The target, a dienelactone hydrolase domain-containing protein from a Poribacteria bacterium: MIIGNLIMNETGQSQVNPTLDLLAKSERHHQWVKIKAENGHIVNAFLAFPEVKEKAIAVIVIHENRGLTDWIRLVGDQLAKHGFVAVCPDLLSGKGSKGGGTSSFSSSDDARRAIYDLSSDQVTVNLKAVTEYVRNLPSTTDKVAVTGFCWGGAQAFRFATNENSIAAACVFLWSSTK

The starting design, a 78-residue minibinder: MEDEIRLLGNTLRFRDGFPQPPDEEVSEEALEEFLEEIEEEDEDEEAIERFREREPRTPLYLVRTDDGELLRAAVFEF

Structure prediction before any mutation:
Amino acid sequence: MIIGNLIMNETGQSQVNPTLDLLAKSERHHQWVKIKAENGHIVNAFLAFPEVKEKAIAVIVIHENRGLTDWIRLVGDQLAKHGFVAVCPDLLSGKGSKGGGTSSFSSSDDARRAIYDLSSDQVTVNLKAVTEYVRNLPSTTDKVAVTGFCWGGAQAFRFATNENSIAAACVFLWSSTK
Amino acid sequence: MEDEIRLLGNTLRFRDGFPQPPDEEVSEEALEEFLEEIEEEDEDEEAIERFREREPRTPLYLVRTDDGELLRAAVFEF
Repeated sequence: MIIGNLIMNETGQSQVNPTLDLLAKSERHHQWVKIKAENGHIVNAFLAFPEVKEKAIAVIVIHENRGLTDWIRLVGDQLAKHGFVAVCPDLLSGKGSKGGGTSSFSSSDDARRAIYDLSSDQVTVNLKAVTEYVRNLPSTTDKVAVTGFCWGGAQAFRFATNENSIAAACVFLWSSTK
Repeated sequence: MEDEIRLLGNTLRFRDGFPQPPDEEVSEEALEEFLEEIEEEDEDEEAIERFREREPRTPLYLVRTDDGELLRAAVFEF
């Protein structure tokens, strides 16, 4: 059971989750939103806002094959620390139990399996909705970038090459698989 | 800072990682390898074609995470 930033191990002893602790201590404003895509699908997304007065470039952070984890949310928070509005969509929204997203899966292996069952068309529809959502925020410019890691990197690349409204993509891949 | 990734005129940095800018211009071979790895992750051959048609600038970075793992990062500006 997770209580705040603590994780209980098999012996019942609590352990600090450093990623959740950093998120909890963040000075940026965080917000969860529900974004309606054109097909009626609902995308849950984590937003992190910079502490600046100027309008900021929005960056879509596309998670890896484990779904929208704490680590990806921390990436979003770090982007906000550096002056971006970050949006981290949960592309598993509606695919889990009771219509949930990443957190509704019982294991990371189940989440990974569900990621590879996603259709490219549904991912594109969801990302288009996220793009339109962040472009309409009062705190953003009209420029949107995407970034992503591994599976999410490939999704970012495909989306940016297919969408003229995307001004840049930053794609992360592992250097080598040793 | 010198070891920061530039994105649309702004700076990008993750968790105090240490991006390594390319020592030289990204070679055509290094870019092609990176593009092949992207295709392997998604199997979308047409994305590569759309990328080439837009002729983006593509600086390549090497980023070391806090736990010592190595990432490669490519920034495509359209």

The site centers on a target strand running from Ala168 to Trp174, which pairs with the binder's second strand. On one side, the binder's two helices cover the target helix bearing Ala154, Phe157 and Arg158. On the other, its N-terminal loop lies across the target's Leu79, His82 and Phe84.

All structures here are computer models, and every effect on binding is predicted from them rather than measured. Each variant is compared with the template, the best design up to that point.

What does R15Q/F34M/I38V/F51R do to the starting design?

Result: a predicted loss, with no reliable pose. In the template, the binder's Phe34, Ile38 and Phe51 cover a hydrophobic patch formed by the target's Phe157, Val171 and Leu173. Trimming that cover and adding a charge probably suits the patch poorly.

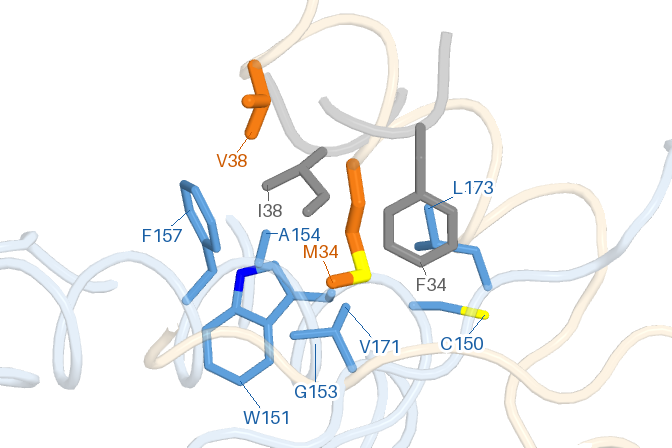
I38V and F34M overlaid on the earlier pose, with old side chains gray, new ones orange and target residues, including Phe157, Val171 and Leu173, blue. In every panel, a dashed line is a polar contact in that particular model; the text counts only contacts that most of the models share.

How does L12E/A47E/L71A/F76L fare?

Result: computed binding goes down, and the placement is again uncertain. Glutamates arrive where the binder met the target's Leu79 and Phe157, while strand positions 71 and 76 shrink. Any of these could spoil nonpolar packing.

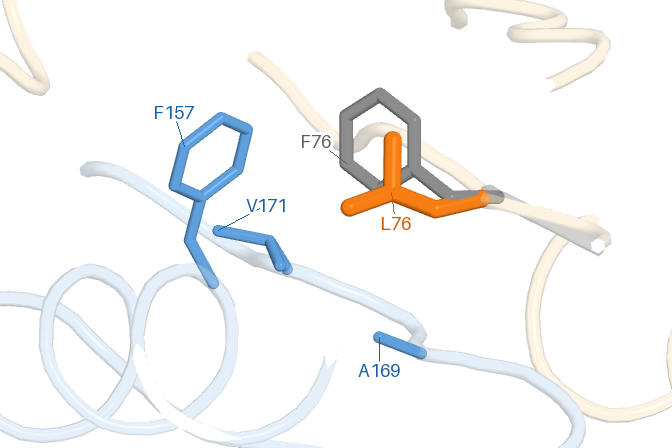
F76L beside the target's Phe157, Ala169 and Val171.

What happens with D42T/A47V/L71M?

Result: a predicted gain, and this becomes the template. The binder's Asp42 had a salt bridge to the target's Arg158 and a hydrogen bond to Gln155; threonine gives up both and rests against Ala154 and Arg158. The binder's Val47 and Met71 keep their predecessors' partners, perhaps fitting them more snugly. The pose also shifts, so no single swap can take the credit.

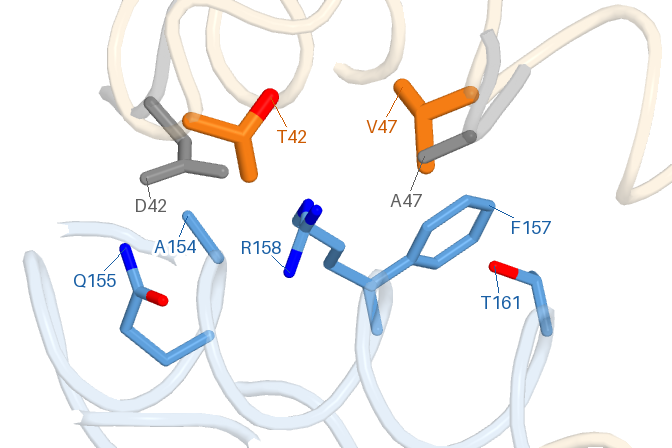
D42T and A47V with the target's Ala154, Gln155, Phe157 and Arg158.

What is the effect of L7W/T42R/F78Y?

Result: a large predicted loss, without a dependable pose. Tryptophan may be too bulky where the binder's Leu7 met the target's Val75, Phe149 and Phe172. Arginine at binder position 42 would also face a like charge in the target's Arg158.

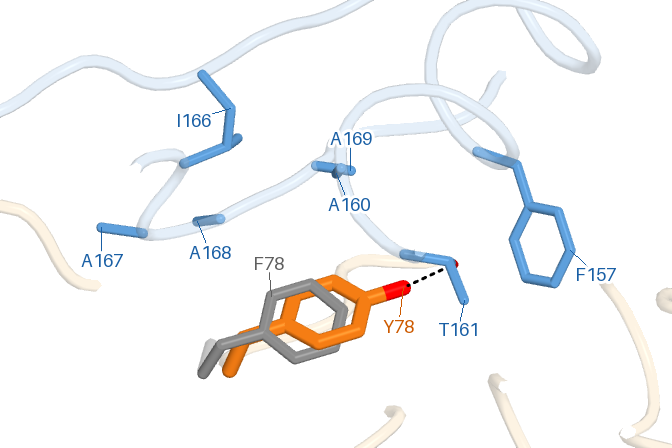
F78Y near the target's Ala160, Thr161 and Ala167.

What about D16P alone?

Result: computed binding goes up, and the swap is kept. The binder's Asp16 had no lasting contact, and proline only grazes the target's Gln78. The pose shifts, bringing the binder's Ile5 onto the target's Cys170 and Phe172 while other loop contacts lapse. Proline restricts the backbone, so the benefit may come from shaping the loop.

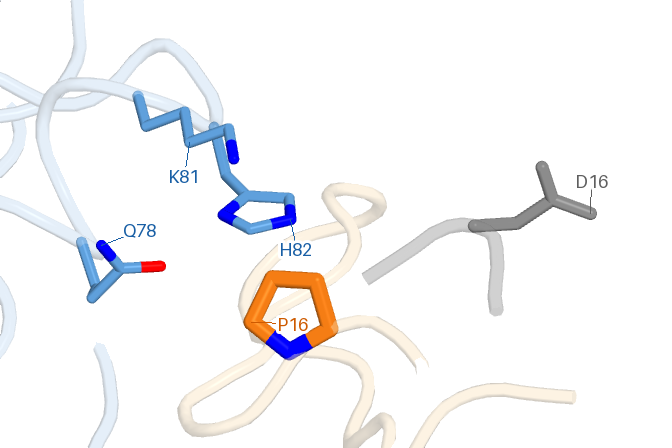
D16P near the target's Gln78, Lys81 and His82, with the earlier binder overlaid on the new pose.

Where does I5V/M71A/A74T/F76W lead?

Result: computed binding falls sharply. The binder's Val5 loses the target's Phe172, and its Ala71 reaches only Trp174 where methionine also covered Phe172 and Leu173. The binder's Trp76 finds no new partner and loses Ala160. Backbone pairing survives at positions 74 and 76, which suggests that side-chain packing is the problem.

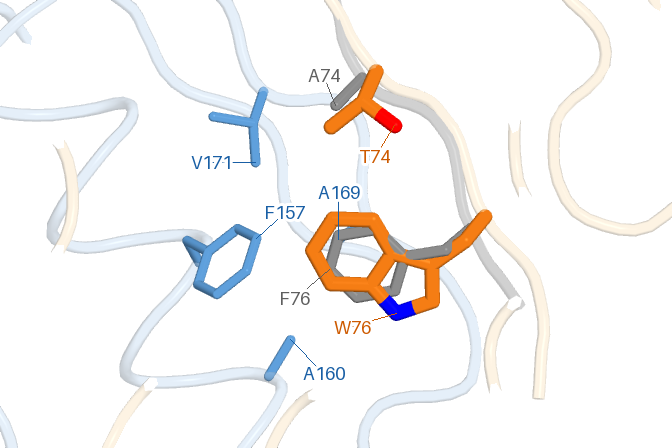
F76W and A74T against the target's Phe157, Ala160, Ala169 and Val171.

How does R13V/E24L/F51Y compare?

Result: a large predicted loss. Valine at binder position 13 lets go of the target's His82, and position 24 stays clear of the interface. The binder's Tyr51 still meets the target's Phe157, but the pose shifts and loop residues Ile5 and Leu7 lose contacts. Which swap causes the shift is unclear.

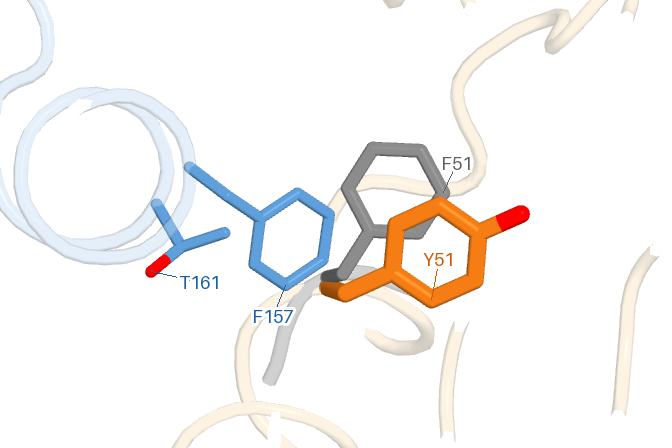
F51Y next to the target's Phe157 and Thr161.

What does L12R do by itself?

Result: computed binding drops steeply. The binder's Leu12 sat against the target's Leu79 and Cys170, whereas arginine settles on nothing, and the binder's Ile5 and Leu7 lose contacts too. This spot appears to need a nonpolar anchor, since burying a charge there would be costly.

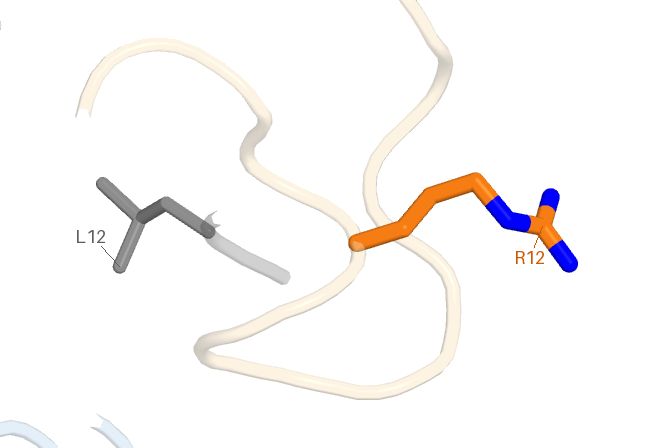
L12R, with the earlier binder overlaid on the new pose.

What comes of D3R/T11E/R15A/P59A?

Result: a predicted gain, and all four swaps carry forward. The binder's Ala15 forms a backbone hydrogen bond with the target's Gln78, and its Leu7 and Phe14 pick up the target's Phe84 and Leu79, although Ile5 loses its hold. Positions 3 and 59 remain off the interface, and 11 only brushes it. A better-seated loop is one possible explanation.

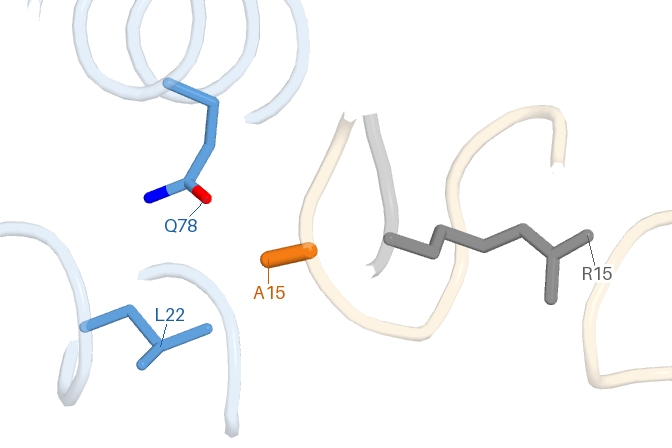
R15A with the target's Leu22 and Gln78.

How does the new template respond to G17F/F18Y/R50Y/F51V?

Result: computed binding goes far down. The binder's Arg50 hydrogen-bonded to the target's Asn162, while tyrosine lies against Thr161 instead. The binder's Val51 offers the target's Phe157 a smaller surface. Positions 17 and 18 make no steady contact, though replacing a glycine could disturb the loop, where Leu7 and Arg13 both lose partners.

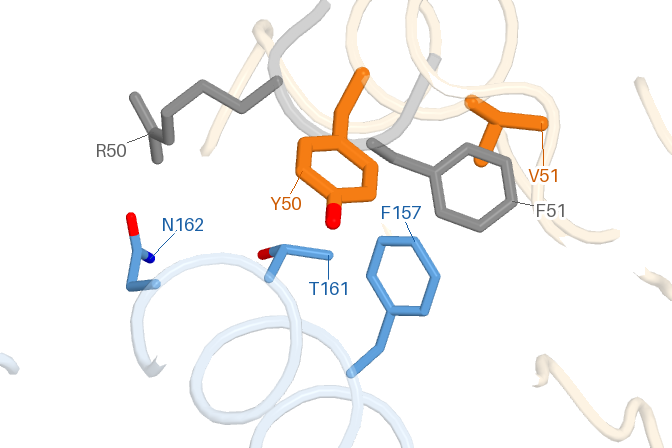
R50Y and F51V beside the target's Phe157, Thr161 and Asn162.

What happens with L7D/E37D/R50Q/L70Q?

Result: a large predicted loss, in a different pose. Aspartate at binder position 7 abandons the target's Phe84 and Ala145, a greasy surface ill suited to a charge. The binder's Gln50 loses the bond to Asn162, and its Gln70 no longer pairs with the target's Ser175. The binder's Asp37 reaches Ala154, apparently too little to compensate.

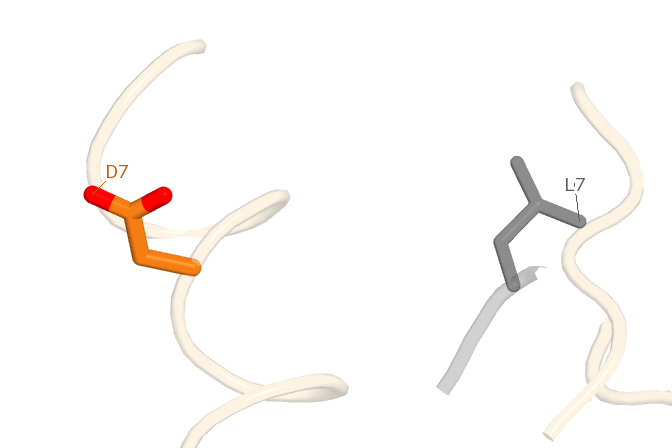
L7D, with the earlier binder overlaid on the new pose.

What does E2S/L12I/P19T/E41M change?

Result: computed binding goes up, making this the template. The binder's Glu41 touched only the target's Ala154, while methionine also reaches Cys150 and Leu173, plausibly a better match for that nonpolar surface. The binder's Ile12 keeps the target's Leu79 and Cys170 but loses Phe172, and its Asn10 gains a hydrogen bond to the His82 backbone. Positions 2 and 19 stay away from the target.

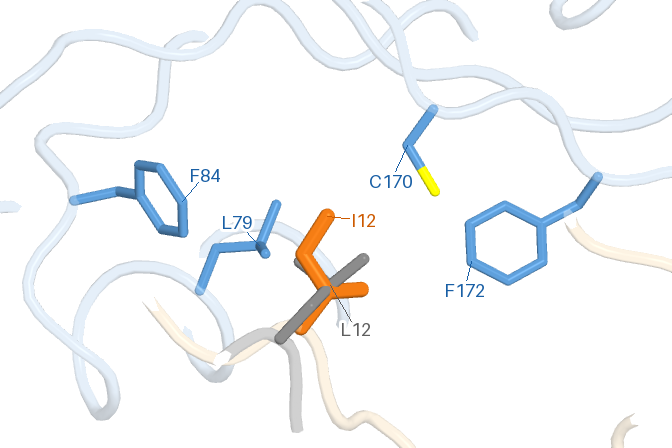
L12I among the target's Leu79, Phe84, Cys170 and Phe172.

How does F51L/R64N/E69D/M71L fare?

Result: predicted binding is about level, so the template stays. The binder's Leu51 keeps the target's Phe157 and adds Thr161, suggesting that an aromatic ring is not essential here. Its Leu71 holds the target's Phe172 and Trp174 but misses Phe149. Positions 64 and 69 have little or no contact either way.

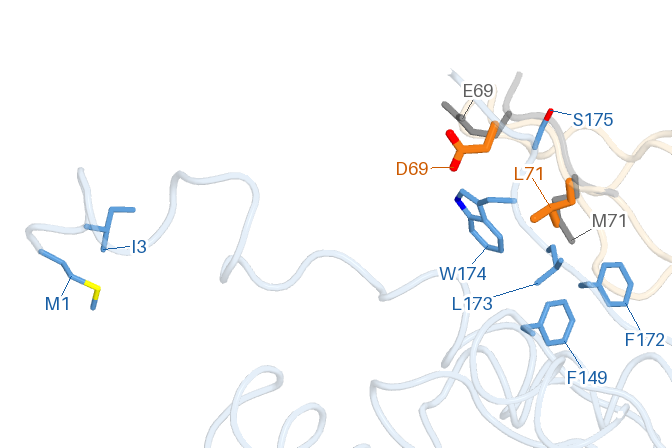
M71L and E69D near the target's Phe149, Phe172 and Trp174.

What is the effect of N10T/M41I/D44W?

Result: a predicted loss. The binder's Thr10 lacks asparagine's hydrogen bonds to the target backbone at His82 and Gly83. Its shorter, branched Ile41 touches only the target's Ala154, and its Trp44 trades a salt bridge with Arg158 for packing. Each could contribute.

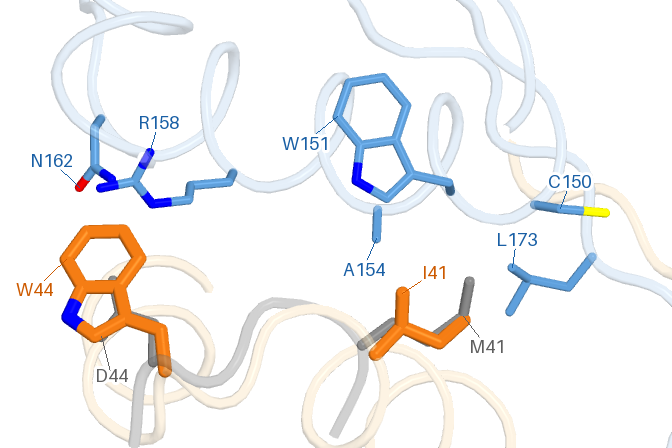
M41I and D44W with the target's Cys150, Ala154, Arg158 and Leu173.

Where does F34I/T65R/F76E lead?

Result: computed binding goes down heavily, and no trustworthy pose emerges. The binder's Phe76 lay on the target's Phe157 and Val171, an unwelcoming place for glutamate's charge. Isoleucine at binder position 34 also removes a ring from the target's Val171 and Leu173, while position 65 was only peripheral.

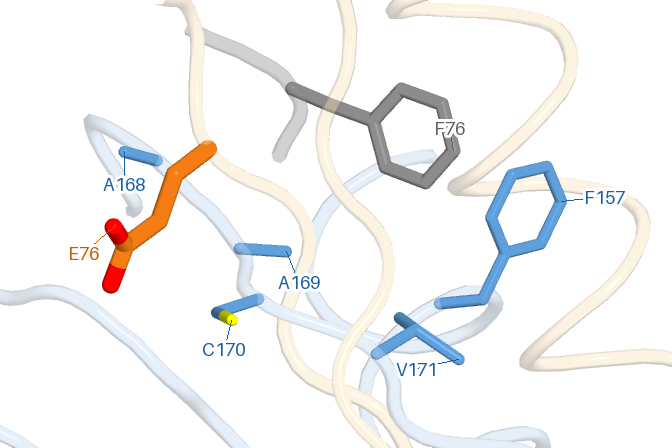
F76E overlaid on the earlier pose, near the target's Phe157, Ala169 and Val171.

What about I12L/M41E/M71L, which restores three starting residues?

Result: a predicted loss. The binder's Glu41 hydrogen-bonds to the target's Tyr116 and meets Trp151, but gives up Cys150 and Leu173. Its Leu12 regains the target's Phe172, and its Leu71 again misses Phe149. Since M71L also appeared in a variant with level computed binding, suspicion falls more on the other two swaps.

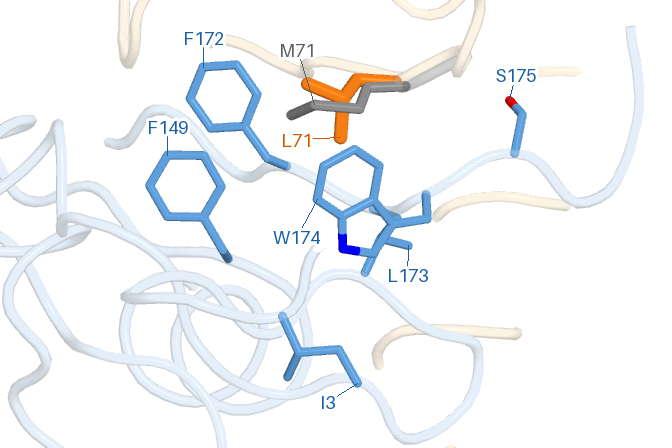
M71L beside the target's Phe149, Phe172 and Trp174.

The best design overall is the E2S/L12I/P19T/E41M variant, which also carries D42T/A47V/L71M, D16P and D3R/T11E/R15A/P59A. Its interface is confidently modelled, and it shows a large predicted gain over the start.

Its sequence: MSREIRLLGNEIRFAPGFTQPPDEEVSEEALEEFLEEIEEMTEDEEVIERFREREPRTALYLVRTDDGELMRAAVFEF

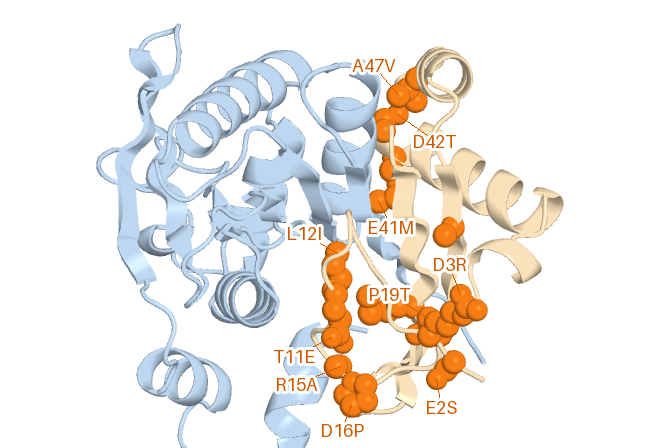
The final complex, with the target pale blue, the binder pale orange and side chains that differ from the start as orange spheres.

So what does this target want? The predictions favor a binder strand, roughly positions 70 to 78, that pairs with the target's backbone and adds hydrophobic cover: methionine or perhaps leucine at 71 for the target's Phe172 and Trp174, and phenylalanine at 76 for Phe157 and Val171.

In the binder's helices, they favor Phe34, Ile38, Met41, Val47 and phenylalanine or leucine at 51 over the target's Phe157 and Leu173 patch, with a small Thr42 by Ala154. Polar contacts belong at the rim, where the binder's Asp44 meets the target's Arg158 and its Arg50 meets Asn162. In the binder's loop, they favor aliphatic anchors at 7 and 12, Phe14 on the target's Leu79, Asn10 for backbone hydrogen bonds and proline at 16.

The predictions argue against charges at the binder's nonpolar anchors, most directly at 12 and probably at 7, 51 and 76. Alanine at 71 and tryptophan at 7 or 76 also look unfavorable, though those swaps were only tried alongside others.